The binder in this example covered a largely helical surface of a DNA packaging protein from Fructilactobacillus, where threonines and tyrosines lay among aliphatic side chains. The structures and outcomes described here all came from computational prediction, and binding was never measured.

The target sequence, possibly a single domain of the protein, was: MLLLNTDEDLNSLKDTLRILTDEDDSILRNYLNTAEVSLQTAVGKDFNGFYSNDDVKTLYRTACYALAGTLYTYRVSVTDSAQYPVNSTYDSIVGALRGMYLQAESEAENG

The starting design, a 68-residue minibinder, was: SELEAYLRLADESFPQVEAGQRENARADGIDPNGPRFKERVRQRYALNRMLYTGLYQLEVLRRRRAAQ

The predicted pose of the binder on its target:
């Protein structure tokens, strides 16, 4: 399920990257959608409003914007194999989200 | 503020990030004195600061949970 497929999130991503035009709106949405699929694959599917929690959604949005921004930065690479990792900071945020997800699953099973 | 300390760390780490961008630009045939390279650097600068803000937010969350 796409949680950031809104004009507000597209504009926030553009503001983060300081993009002032609309020329790349379609590709930015594609990268943001790709980032959401990647994040939910790594962390887990939404359940019981997990991604609606303010702390979770803040970290999820940061990670998705970071991945989408990285994909956008390298969109014009002349090498076909340019798979650019985001960085260790991104990995730490994803790891925290995974830990929060496992905790939420445990609480739902015991509650 | 503690957020300002995290943003200072982002800025201190940025020369390494920019060096990586210069290497990637060279591999991509992008003129490192041209506007496309400057745009890449500006975008990575903003992204790097956003990521460090995320680290700050994560640290705040960890402290809140540890105090419970």
């Amino acid at each position: 399920m796409l949680l950031l497929n809104t004009d507000e999130d597209l504009n926030s991503l553009k503001d983060t990257l300081r993009i002032l035009t609309d020329e790349d709106d379609s590709i930015l949405r594609n990268y943001l959608n790709t980032a959401e699929v990647s994040l939910q694959t790594a962390v887990g599917k939404d359940f019981n409003g997990f991604y609606s929690n303010d702390d979770v959604k803040t970290l999820y949005r940061t990670a998705c914007y970071a991945l989408a921004g990285t994909l956008y930065t390298y969109r014009v690479s002349v090498t076909d194999s340019a798979q650019y990792p985001v960085n260790s900071t991104y990995d730490s945020i994803v790891g925290a989200l995974r830990g929060m997800y496992l905790q939420a699953e445990s609480e739902a099973e015991n509650g | 503020s503690e957020l300002e300390a995290y943003l200072r760390l982002a800025d201190e780490s940025f020369p390494q990030v920019e060096a990586g961008q210069r290497e990637n630009a060279r591999a991509d045939g992008i003129d490192p004195n041209g506007p496309r390279f400057k745009e890449r650097v500006r975008q990575r600068y903003a992204l790097n600061r956003m990521l460090y803000t995320g680290l700050y937010q994560l640290e705040v969350l960890r402290r809140r949970r540890a105090a419970q």

The first mutant changed glutamine 21 to leucine and alanine 27 to arginine, both in the binder's first helix. Neither old residue had a known partner, because the starting design could not be placed reliably on the target. Computed binding went up, and the mutant became the current lead. Leu21 lay against the target's Tyr74, while Arg27 rested on the target's Tyr84 and formed a hydrogen bond with it. Tyrosine offers both a nonpolar ring and polar atoms, so either swap could have helped to anchor the helix.

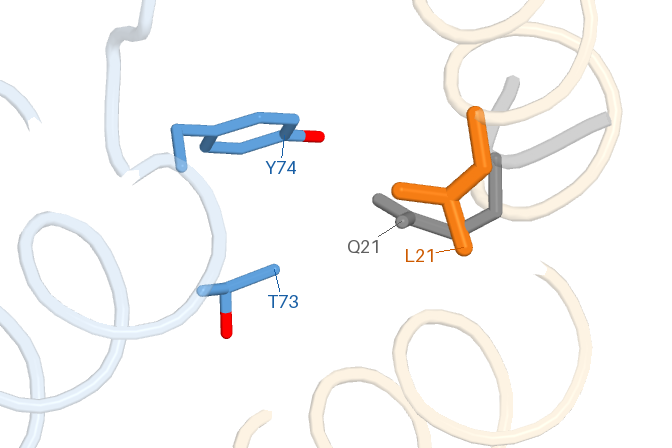
Glutamine 21 to leucine near the target's Thr73 and Tyr74, with the old side chain in gray, the new one in orange and target residues in blue. In every panel, a dashed line is a polar contact in that particular model; the text goes by what most predictions agree on, which may be fewer bonds.

In the second helix, arginine 40 was changed to lysine and arginine 64 to leucine. Arg40 had leaned on the target's Thr73 and Tyr74, and Arg64 had formed a salt bridge with its Asp55. The pair was predicted to be severely damaging and was dropped. The binder no longer had a well-defined position. Leucine cannot make a salt bridge, and lysine lacks arginine's flat guanidinium group, so either loss might have been responsible.

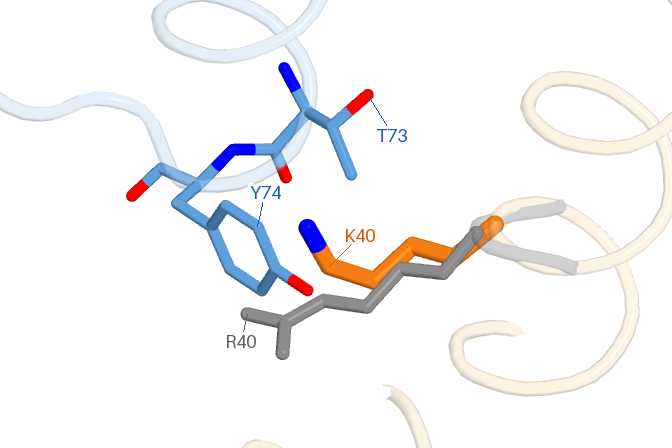
Arginine 40 to lysine, overlaid on the earlier design's pose beside the target's Thr73 and Tyr74.

Another mutant combined arginine 44 to glutamate with leucine 58 to phenylalanine. Arg44 had made hydrogen bonds to the target's Thr70 and the backbone of its Val86, while Leu58 had sat against its Leu59 and Ala96. Computed binding fell steeply, and both swaps were discarded. Again, no reliable placement emerged. Glutamate may have put a negative charge in an unsuitable spot, or the aromatic ring may have been too bulky for the space leucine filled.

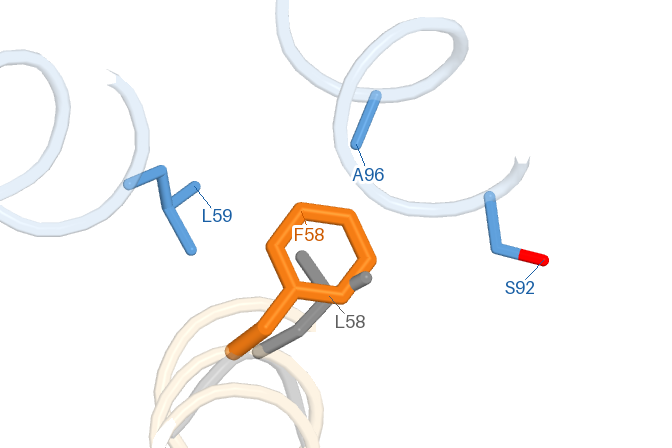
Leucine 58 to phenylalanine, superimposed on the earlier pose with the target's Leu59, Ser92 and Ala96.

Arginine 27 to phenylalanine was tried with glycine 54 to tyrosine. Arg27 had been paired with the target's Tyr84, and Gly54, in the second helix, had just grazed its Leu59, Thr62 and Ile93. This combination was predicted to be very harmful, and the current lead stood. The mutant's position on the target was uncertain. Where even glycine reaches the partner, a tyrosine probably has little room, although losing the hydrogen bond from Arg27 could also have mattered.

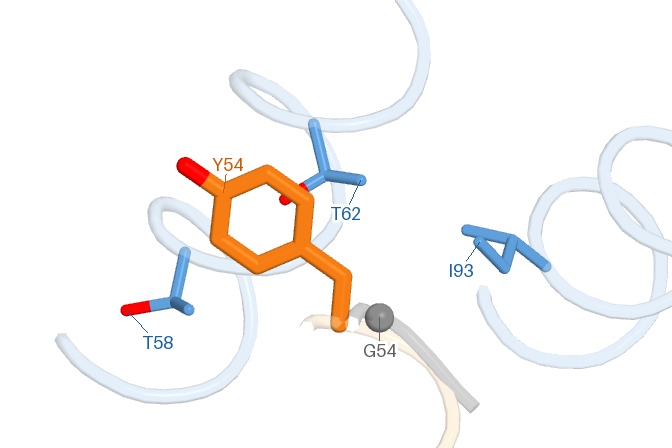
Glycine 54 to tyrosine, laid onto the earlier pose near the target's Thr58, Thr62 and Ile93.

Leucine 47 to isoleucine altered a residue midway along the second helix that touched the target's Leu17 and Gly69. Computed binding rose sharply, making this mutant the current lead. Ile47 kept those partners and also reached the target's Ala66. Because the two side chains are isomers, the gain presumably came from shape: branching nearer the backbone may have fitted the shallow surface left by a small alanine and glycine.

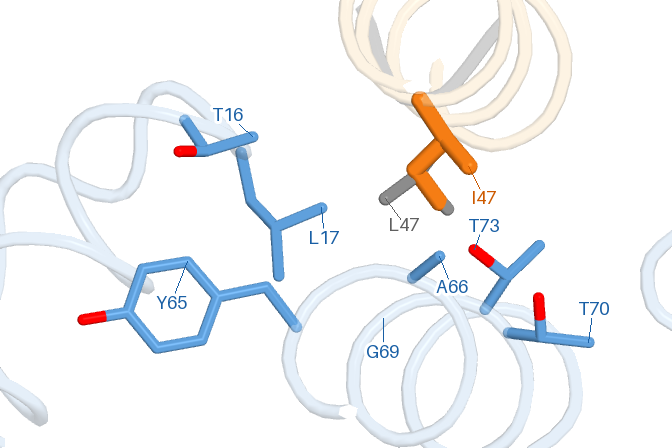
Leucine 47 to isoleucine among target residues including Leu17, Ala66 and Gly69.

The next mutant carried arginine 44 to methionine and arginine 65 to lysine. Arg44 still had its hydrogen bonds to the target's Thr70 and Val86, whereas Arg65 only brushed the target's Met100. The pair was predicted to be advantageous, and both swaps entered the current lead. Met44 nestled against Thr70, Thr73 and Val86, the binder's Leu51 also met Val86, and Lys65 had no lasting partner. Methionine plausibly suited the methyl groups of these target residues, though its effect was not separated from that of Lys65.

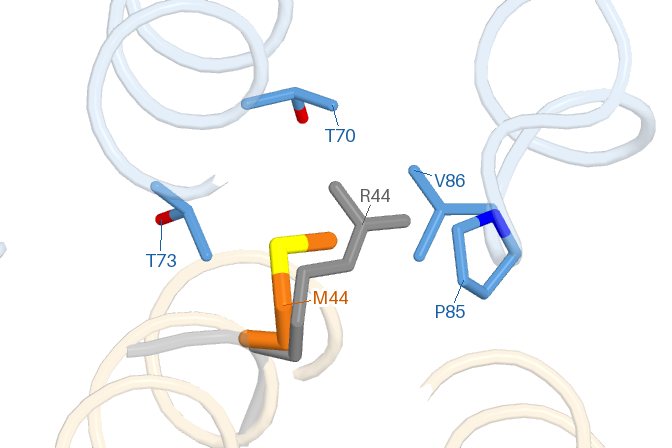
Arginine 44 to methionine beside the target's Thr70, Thr73, Pro85 and Val86.

Leucine 58 and leucine 61 were each changed to isoleucine. The former had contacted the target's Leu59 and Ala96, the latter its Asp55 and Met100. Computed binding went up, and the double mutant took over as the current lead. Ile58 added the target's Ile93 to its partners, while Ile61 stayed by Asp55 and traded Met100 for Leu59. Together they may have fitted this hydrophobic patch more closely.

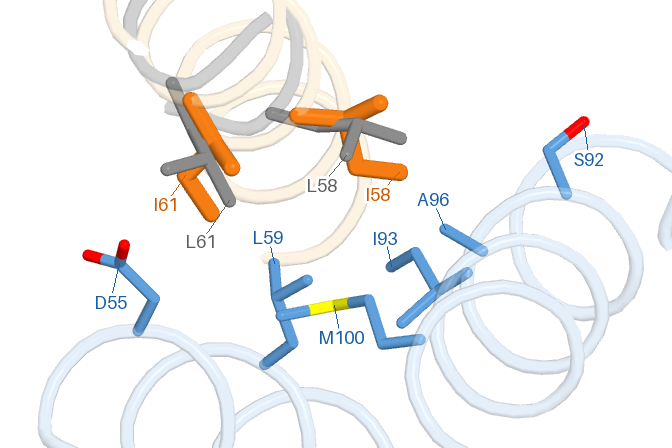
Leucines 58 and 61 to isoleucine, with target residues including Asp55, Leu59, Ile93, Ala96 and Met100.

Methionine 50 to glutamate replaced a side chain that lay across the target's Thr16, Tyr65 and Ala66. The swap was predicted to be harmful and was not kept. Glu50 made only glancing contact with the target's Thr16 and Thr62, and the binder's Ala46 lost its hold on Thr16. A carboxylate, which is costly to remove from water, was probably a poor substitute on this mostly nonpolar surface.

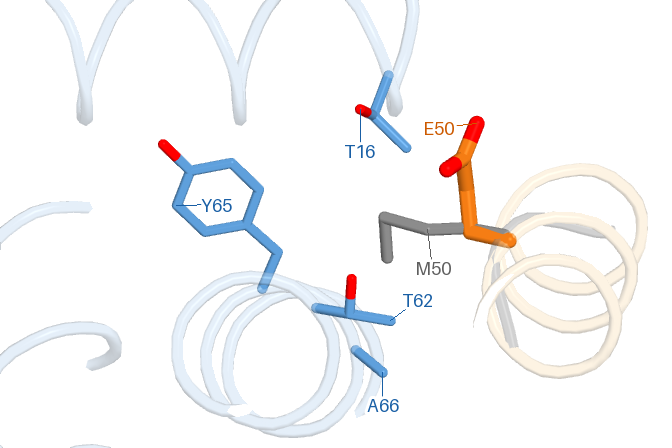
Methionine 50 to glutamate near the target's Thr16, Thr62, Tyr65 and Ala66.

Arginine 64 to methionine changed the residue that formed the salt bridge with the target's Asp55. Computed binding went down, so arginine stayed. Met64 found no consistent partner, although elsewhere the binder's Arg40 settled against the target's Tyr74. The charge pair therefore seemed to matter, and its loss may also have contributed to the decline of the earlier mutant with leucine here.

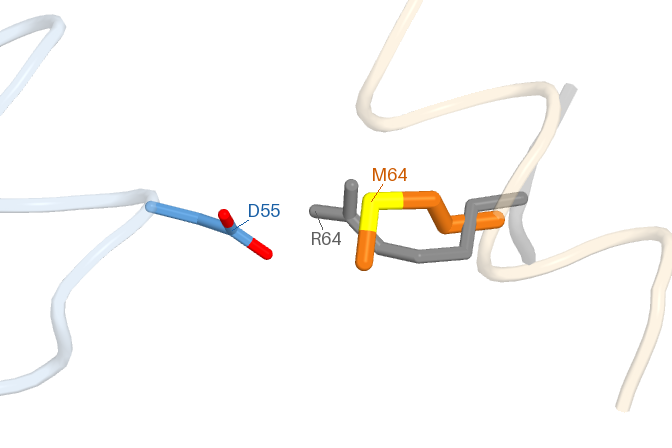
Arginine 64 to methionine opposite the target's Asp55.

Threonine 53 to glutamate concerned a second-helix residue with no steady target contact. It was predicted to be tolerated, leaving the current lead in place. Glu53 likewise stayed clear of the target, presumably where water could accommodate its charge. The binder's Leu55 lost contact with the target's Thr89, at no evident cost.

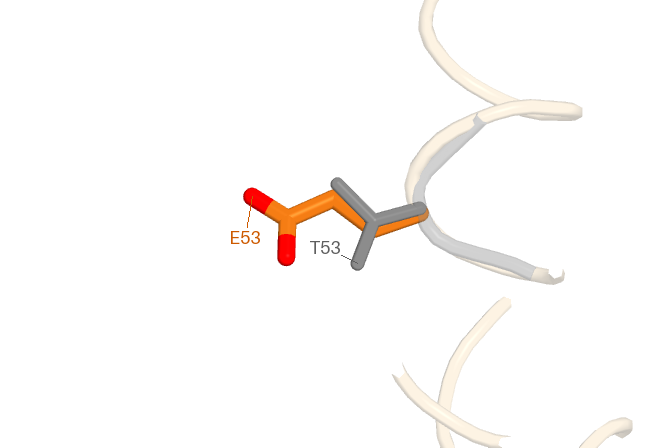
Threonine 53 to glutamate, with no target residue close enough to be drawn.

Glutamate 23, a first-helix residue that also lacked a regular partner, was changed to alanine. Computed binding held about level, and the swap was not adopted. Ala23 made no persistent contact either, which suggested that this position had little part in recognition.

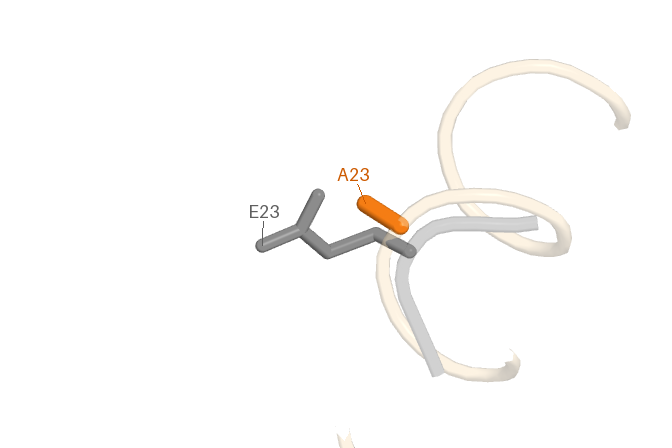
Glutamate 23 to alanine, with no target residue near enough to show.

Glycine 20 to lysine was paired with leucine 51 to glutamate. Gly20 had no stable contact, but Leu51 lay against the target's Ala66, Thr89 and Tyr90. The pair was predicted to be harmless but offered no clear gain, and was set aside. Lys20 skimmed the target's Pro85. Glu51 remained against Ala66 and Tyr90 and made hydrogen bonds to the target's Asn87 and Thr89. The binder's Gln57 picked up the target's Thr58 and a hydrogen bond to Thr62, and Arg40 met Tyr74. Unlike Glu50, this glutamate found polar partners, which may have offset the cost of burying it.

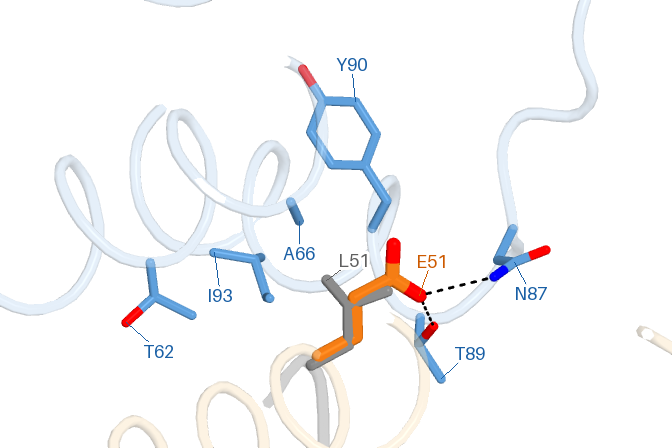
Leucine 51 to glutamate among target residues including Ala66, Asn87, Thr89 and Tyr90.

A further mutant changed arginine 40 to tyrosine and leucine 51 to asparagine. In the current lead, Arg40 rested on the target's Thr73, and Leu51 on its Ala66, Thr89 and Tyr90. Computed binding dropped, and neither swap was retained. Tyr40 still touched Thr73, while Asn51 kept Thr89 and Tyr90, with a hydrogen bond to the threonine, but no longer reached Ala66. The binder's Gln57 again engaged Thr58 and Thr62, and its Gln43 lost the target's Leu17. Asparagine may have lacked the reach of leucine or glutamate, but removing Arg40 could equally explain the result.

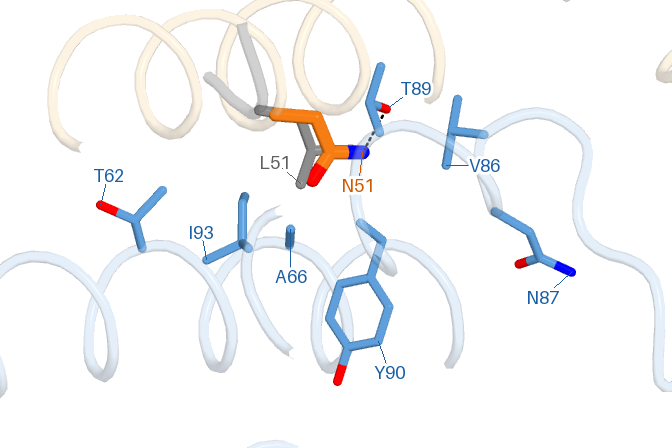
Leucine 51 to asparagine, with target residues including Ala66, Asn87, Thr89 and Tyr90.

Aspartate 28 to glutamate lengthened a first-helix side chain that had no dependable contact. Computed binding was essentially unchanged, so aspartate remained. Glu28 reached the target's Ser77, and the binder's Arg40 touched Tyr74, but these additions apparently contributed little.

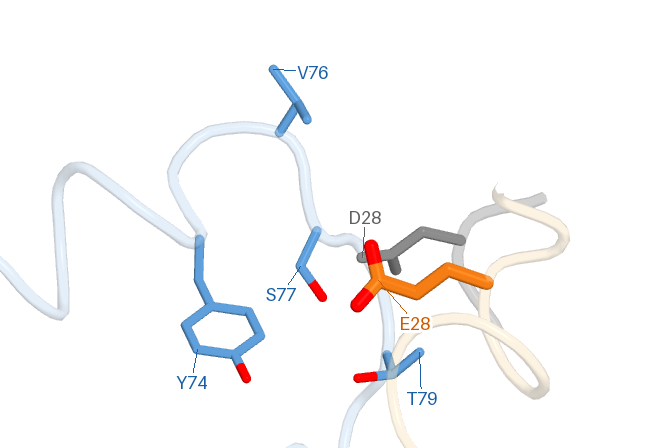
Aspartate 28 to glutamate near the target's Tyr74, Val76, Ser77 and Thr79.

Leucine 21 to valine shortened the first-helix residue that lay against the target's Tyr74. The swap was predicted to be helpful, and the mutant became the current lead. Val21 only grazed the tyrosine, while the binder's Arg40 gained contact with it and Gln57 with the target's Thr58. Those contacts had also appeared in mutants that did not improve, so they did not by themselves explain the gain.

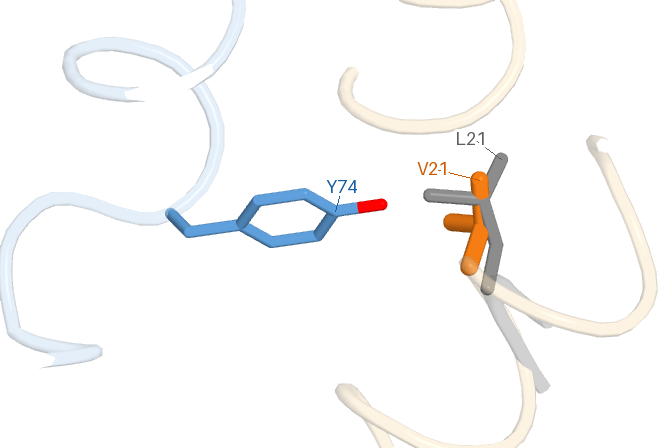
Leucine 21 to valine beside the target's Tyr74.

Glutamine 57 to alanine trimmed a second-helix side chain resting on the target's Thr58 and Leu59. Computed binding hardly moved, and glutamine was kept. Ala57 touched the same residues only lightly, suggesting that the fuller contact had been dispensable.

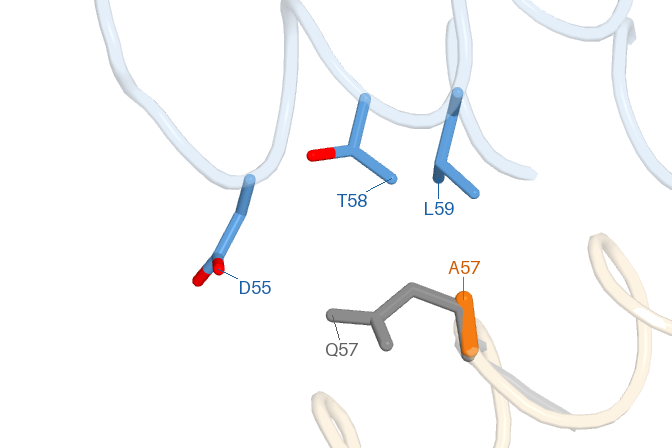
Glutamine 57 to alanine near the target's Asp55, Thr58 and Leu59.

Isoleucine 58 to leucine restored the original residue at a position contacting the target's Leu59, Ile93 and Ala96. The reversal was predicted to be tolerated, and the current lead kept its isoleucine. Leu58 lost Ile93, and the binder's Gln57 slipped off Leu59. Either isomer seemed adequate, hinting that the earlier joint gain owed more to Ile61, although that swap was never tried alone.

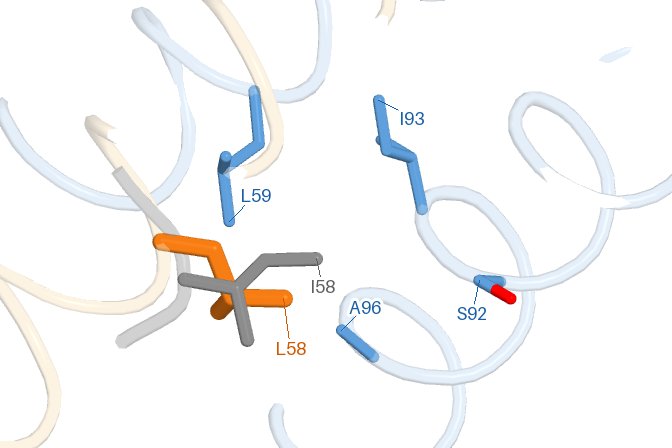
Isoleucine 58 to leucine with the target's Leu59, Ser92, Ile93 and Ala96.

The best design overall was thus the valine mutant, which carried Val21, Arg27, Met44, Ile47, Ile58, Ile61 and Lys65. Its computed binding was far above that of the start, and its interface was predicted with confidence.

Its sequence was: SELEAYLRLADESFPQVEAGVRENARRDGIDPNGPRFKERVRQMYAINRMLYTGLYQIEVIRRRKAAQ

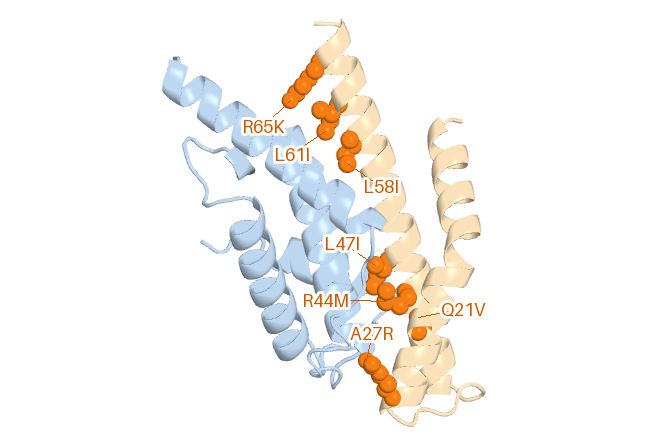
The whole final complex, with the target in pale blue, the binder in pale orange and side chains that differ from the start as orange spheres.

For this target, the predictions favored an interface carried mainly by the binder's second helix, with nonpolar side chains at its center. They most clearly preferred isoleucine at binder position 47, over the target's Leu17, Ala66 and Gly69, and methionine rather than glutamate at 50, against Thr16, Tyr65 and Ala66. Position 58 accepted leucine or isoleucine near the target's Leu59, and the best design also held Ile61 there and Met44 by Thr70, Thr73 and Tyr74. Position 51 took leucine or, in a paired swap, a glutamate with hydrogen-bonding partners. Toward the edges, the predictions favored Arg64 opposite the target's Asp55 and valine over leucine at 21, while binder positions 23, 28, 53 and 57 tolerated the swaps tried.

The clearest things to avoid were a negative charge at binder position 50 and the loss of the salt bridge at 64. Aromatic rings at 27, 54 or 58, glutamate at 44, asparagine at 51 and replacements for Arg40 also deserved caution, although each was predicted to be damaging only as part of a pair.